A tyrosine lies beside a phenylalanine at one end of a long, mostly helical site on PTS system lactose/cellobiose-specific transporter subunit IIA, with methionines and charged side chains toward the other end. A 69-residue minibinder lays two helices along this surface.

Target sequence: MTKKILDVEMIAMTLIGYAGETKSLAYQAMSVAKEGKFDEAEELMKQATEEMLKAHELQTDLIVREAGGEKLDVGLIMVHSQDHLMTAILFKELAKEFIDIYKRLAQK

Starting binder: SIVKKIIKDIIQDIIIIIEYLKKREKRLKEEVKKGKEESKEELEMVEEIIKLLKKILIKVIKRKKKLLQ

Structure prediction before any mutation:
Amino acid sequence: MTKKILDVEMIAMTLIGYAGETKSLAYQAMSVAKEGKFDEAEELMKQATEEMLKAHELQTDLIVREAGGEKLDVGLIMVHSQDHLMTAILFKELAKEFIDIYKRLAQK
Amino acid sequence: SIVKKIIKDIIQDIIIIIEYLKKREKRLKEEVKKGKEESKEELEMVEEIIKLLKKILIKVIKRKKKLLQ
Repeated sequence: MTKKILDVEMIAMTLIGYAGETKSLAYQAMSVAKEGKFDEAEELMKQATEEMLKAHELQTDLIVREAGGEKLDVGLIMVHSQDHLMTAILFKELAKEFIDIYKRLAQK
Repeated sequence: SIVKKIIKDIIQDIIIIIEYLKKREKRLKEEVKKGKEESKEELEMVEEIIKLLKKILIKVIKRKKKLLQ
């Protein structure tokens, strides 16, 4: 009855959660790397990647459904979830670069 | 800093979403109580998402507090 509409909206809300967890983990990874705790930073970045992949899989599922002919009811919450997903991907990649910089500085 | 603001914004968004879902949960519980079987599946899904988001919120808040020490 309303399953398709709720499915898309609930995917968006879940996406925001996973993307937020990704950013939080990546931020903590940078923070501990700044203190020289590189093993902890690596573990946190692994966890960030896992959370990001969960969000990306939900997004991929929607793309596949639309390409297959399903008309998705895209509301503002779905648009907002894309902001979270894109910024999470970028933030995680920047965190990797900062951690590498911290590693190089520590070896100097 | 911009990074602290990003984490604060994530926390705020998750809280707003949880509040919205809790209002929806309350409505769905009344519908199930009145015998609307189609609301049961939606209620279960809403409850699962609330549980997930609460777990994430707790973790994000704990990480933020560690950074302030």

All structures and outcomes here are computed, and none is measured at the bench. Mutations are always in the binder, and each candidate is compared with the baseline, the best design so far.

L21Y replaces a leucine on the binder's first helix that rests against target M13. The calculation disfavors it. No reliable binding arrangement emerges, possibly because the larger, polar-tipped ring fits poorly beside the methionine.

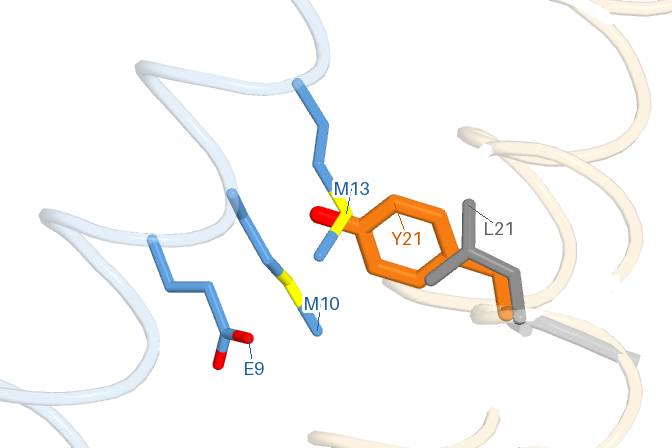
L21Y is overlaid on the earlier pose near target E9, M10 and M13, with the old side chain gray, the new one orange and target residues blue. Throughout, dashed lines are the polar contacts of just the one model drawn; the text counts only contacts that most of the models share.

E42D shortens a second-helix glutamate that touches target M10. The result is essentially unchanged, and the baseline stays. The aspartate forms a salt bridge with target K4, which may merely compensate for the lost methionine contact.

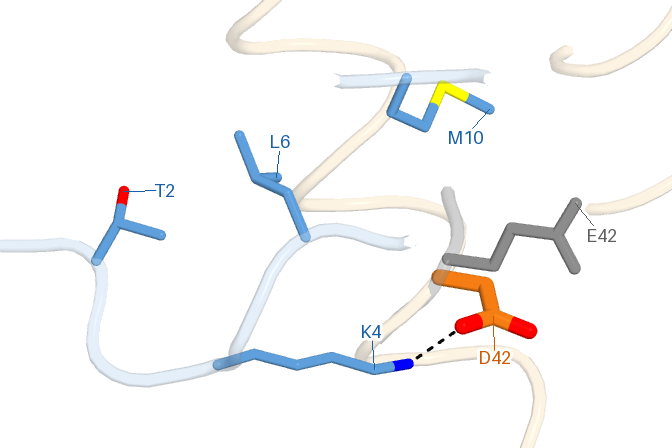
E42D is shown with target T2, K4, L6 and M10.

R63K alters a second-helix arginine that pairs with target E21, hydrogen-bonds to target S24 and lies against target L25 and Q28. This candidate is disfavored, and its placement is uncertain. Lysine keeps the charge, so the reach and hydrogen bonding of arginine's flat guanidinium group probably matter too.

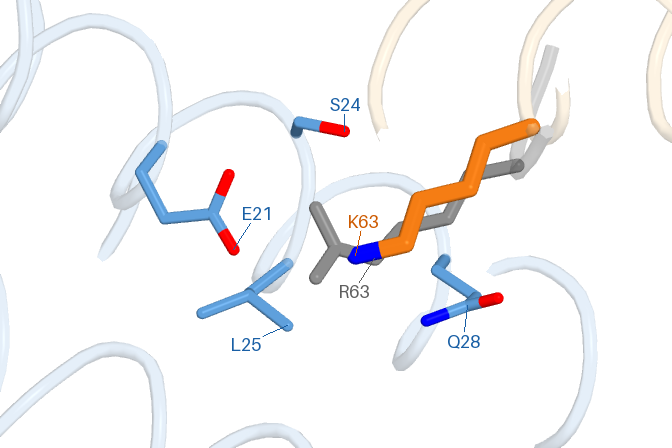
R63K appears among target E21, S24, L25 and Q28.

L21V puts a smaller side chain where leucine meets target M13. It is disfavored and yields no dependable pose. With tyrosine also faring worse, this position seems to need leucine's particular size and shape.

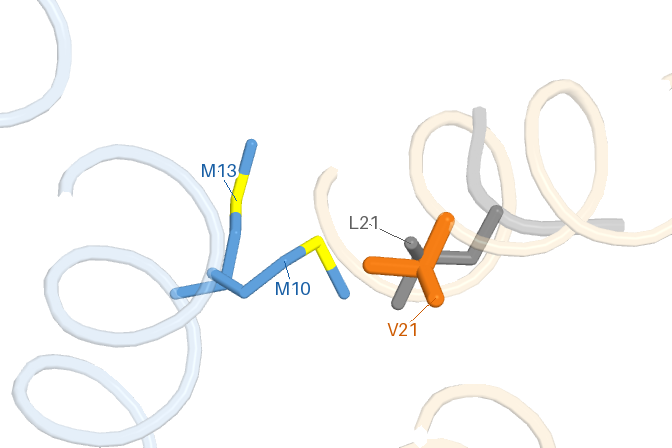
L21V is drawn beside target M10 and M13.

I6M changes a first-helix isoleucine that only grazes target K23. The calculation favors it, and it becomes the baseline. Methionine settles against target K23 and F91, while binder E41 loses its contact with target K3. The longer, flexible chain probably reaches nonpolar surface that isoleucine cannot.

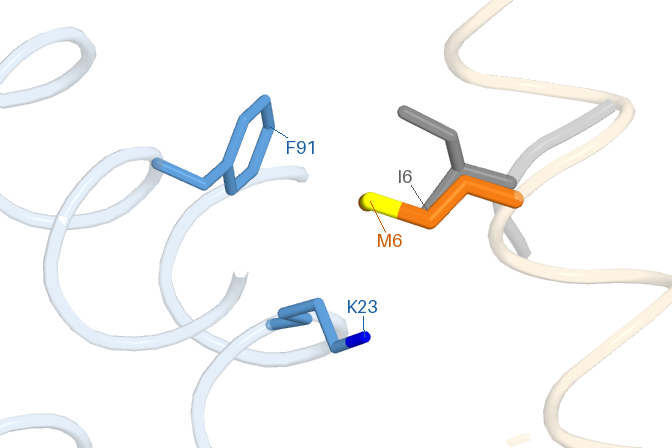
I6M is shown with target K23 and F91.

E41R reverses the charge of a second-helix residue that now leans on target K4. The calculation has no real preference, so glutamate stays. Arginine just brushes target I5, suggesting that this position beside the target's N-terminal loop contributes little.

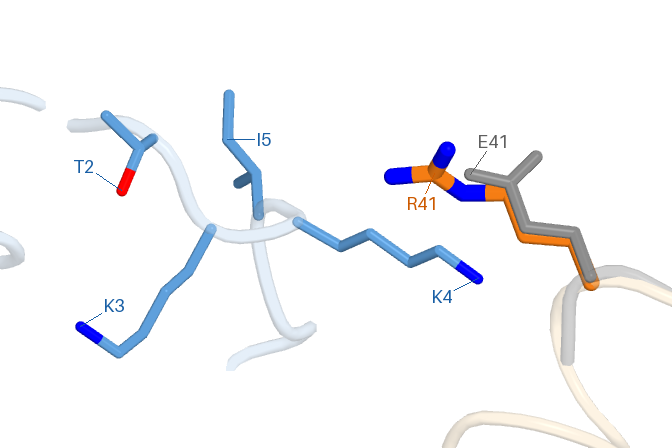
E41R appears alongside target T2, K3, K4 and I5.

V60H replaces the second-helix valine that sits against target S24. The candidate is strongly disfavored. It cannot be placed with confidence, perhaps because the helices approach too closely here to admit a polar ring.

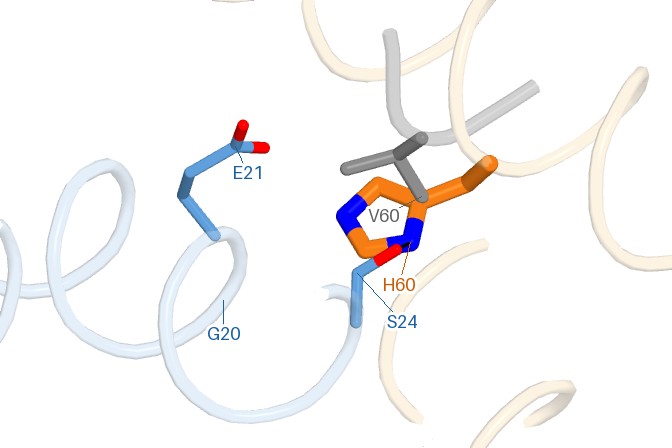
V60H is drawn with target G20, E21 and S24.

I56F exchanges a second-helix isoleucine lying over target G17 and E21 for phenylalanine. The calculation disfavors this by a wide margin and finds no convincing pose. Glycine leaves a shallow hollow on a helix, and isoleucine plausibly fills it where a rigid ring would push the partners apart.

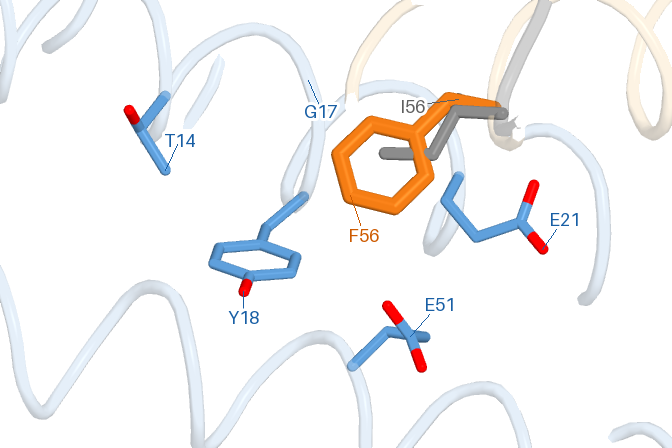
I56F is overlaid on the earlier pose with target T14, G17, Y18, E21 and E51.

I49N makes a polar residue of the second-helix isoleucine touching target M10. It is disfavored. Asparagine keeps that contact and adds a hydrogen bond to target T14, but the bond probably fails to repay the cost of taking an amide out of water and giving up hydrophobic surface.

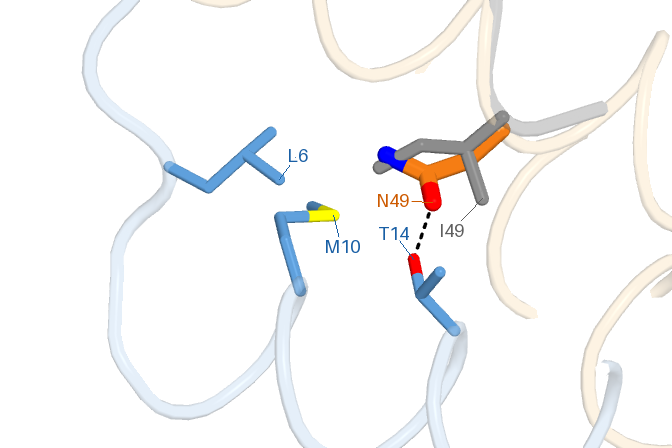
I49N is shown near target L6, M10 and T14.

L52W enlarges the second-helix leucine that meets target Y18. The mutation is heavily disfavored, with no trustworthy arrangement of the complex. An aromatic neighbor does not guarantee stacking, and the indole may simply lack room.

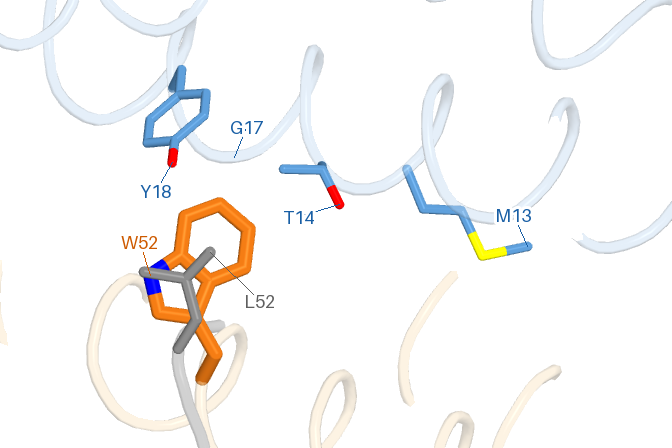
L52W appears with target M13, T14, G17 and Y18.

V46L lengthens a second-helix valine that now makes only glancing contact with target M10. The calculation strongly disfavors it and leaves the pose unresolved. So faint a contact does not explain so large an effect, though crowding within the binder is one possibility.

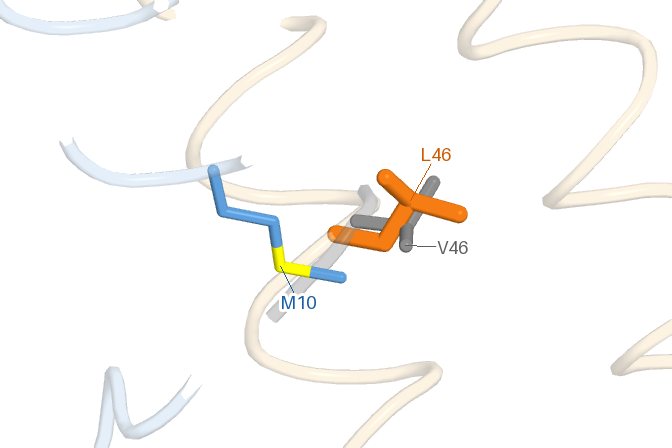
V46L is drawn beside target M10.

R24E reverses the charge of a first-helix arginine that forms salt bridges with target D7 and E9. This candidate is disfavored. Its placement is unreliable, as might be expected when an acid faces an acidic patch.

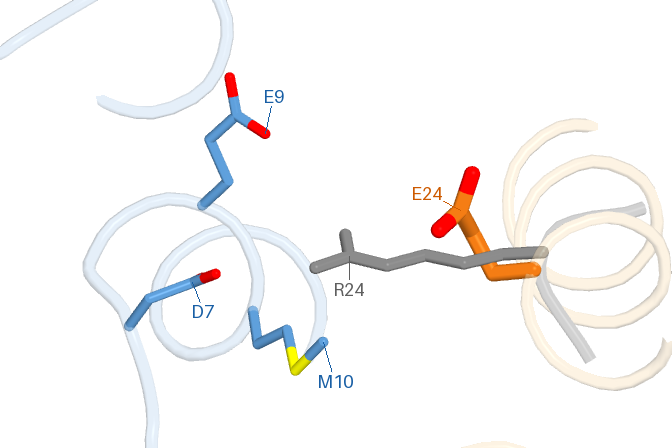
R24E is shown with target D7, E9 and M10.

R24A trims the same arginine, the partner of target D7 and E9, to a methyl group. The calculation again prefers the baseline. Alanine holds no stable contact with the target, which suggests that losing the salt bridges is costly even without added repulsion.

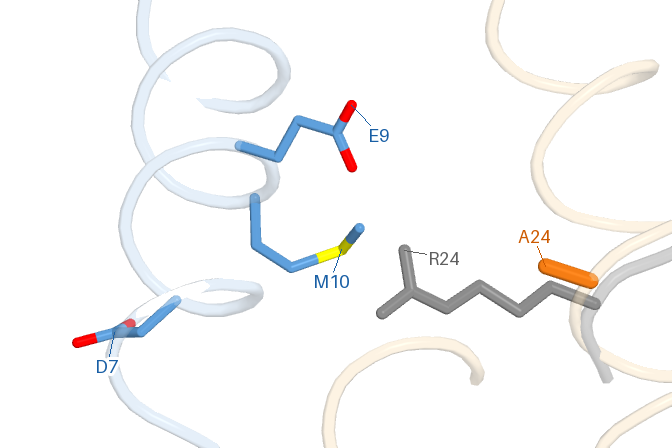
R24A is shown with target D7, E9 and M10.

V3G removes the side chain of a valine near the start of the first helix, where it touches target Y27 and F91. It is strongly favored, making I6M+V3G the baseline. Glycine only skims target Y27, so the contacts do not explain the gain. Valine's branching next to the backbone may hinder how this helix end settles.

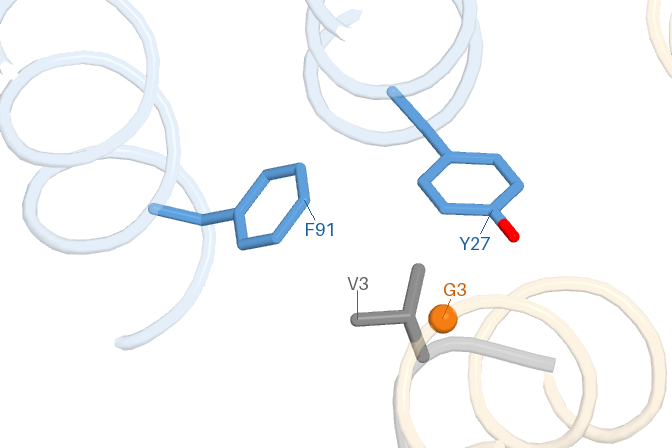
V3G appears beside target Y27 and F91.

E42Q neutralizes the glutamate resting on target M10. The candidate comes out about level and is not kept. Glutamine has no lasting target contact, and together with E42D this suggests that the position matters little.

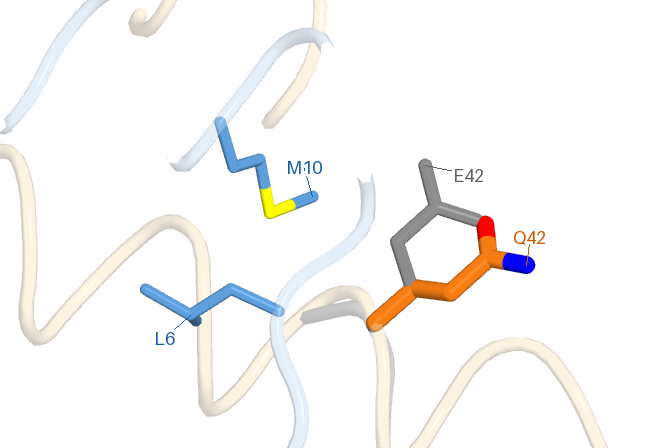
E42Q is drawn with target L6 and M10.

I17A shrinks a first-helix isoleucine that presses on target M13 and I16. The calculation favors it, and the mutation joins the baseline. Alanine still touches target M13, while target M10 gains a contact with binder R24 and loses one with binder V46. Less bulk may let the first helix seat more comfortably.

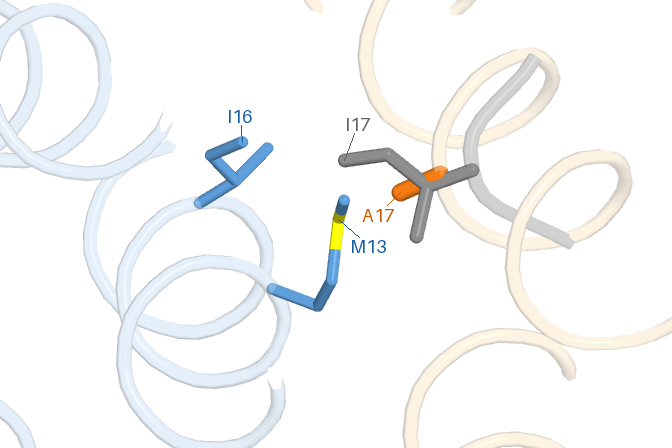
I17A is shown beside target M13 and I16.

G3F installs a ring where glycine scarcely reaches target Y27. It is neither favored nor disfavored, so glycine stays. Phenylalanine contacts target Y27, M30 and F91, but binder M6 loses its contact with target Y27, perhaps an even trade. Since a large ring is tolerated, valine's drawback seems more likely to be shape than size.

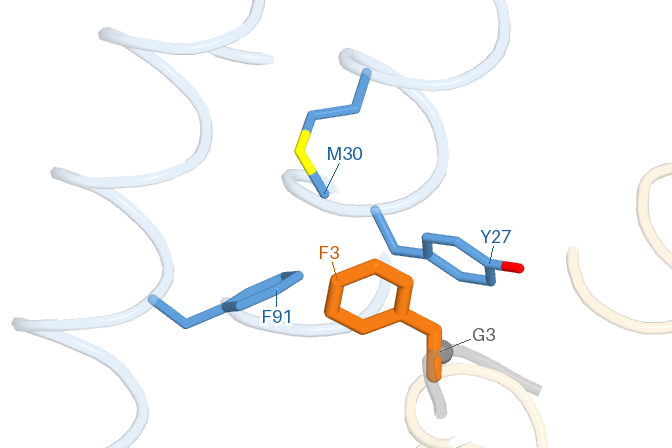
G3F appears with target Y27, M30 and F91.

The best design of the series is I6M+V3G+I17A, which is strongly favored over the start and has a confidently predicted interface.

Final binder: SIGKKMIKDIIQDIIIAIEYLKKREKRLKEEVKKGKEESKEELEMVEEIIKLLKKILIKVIKRKKKLLQ

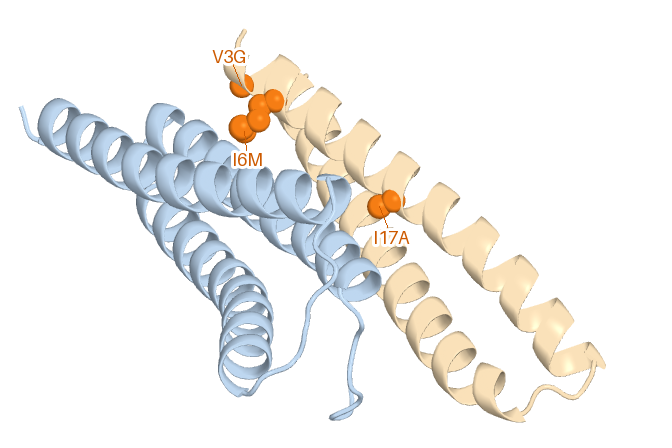
The final complex shows the target in pale blue and the binder in pale orange, with side chains that differ from the start as orange spheres.

Against this target, the predictions favor a closely fitted strip of aliphatic side chains with an arginine toward each end. Binder R24 pairs with target D7 and E9, and binder R63 engages target E21 and S24, where even lysine falls short. Between them, binder L21 meets target M13, while binder I49, L52, I56 and V60 cover target M10, Y18, G17 and S24, respectively. Binder I7 and I10 add packing, and binder D13 and Y20 add hydrogen bonds, though no candidate tests them.

On the binder's first helix, the calculation prefers methionine at position 6 to reach target F91, alanine at 17, and glycine over valine at 3, with phenylalanine doing about as well as glycine. Binder positions 41 and 42 tolerate the polar substitutions tried. The predictions argue against rings at binder positions 21, 52, 56 and 60, a shorter chain at 21, a longer one at 46, an amide at 49, and the loss of either anchoring arginine.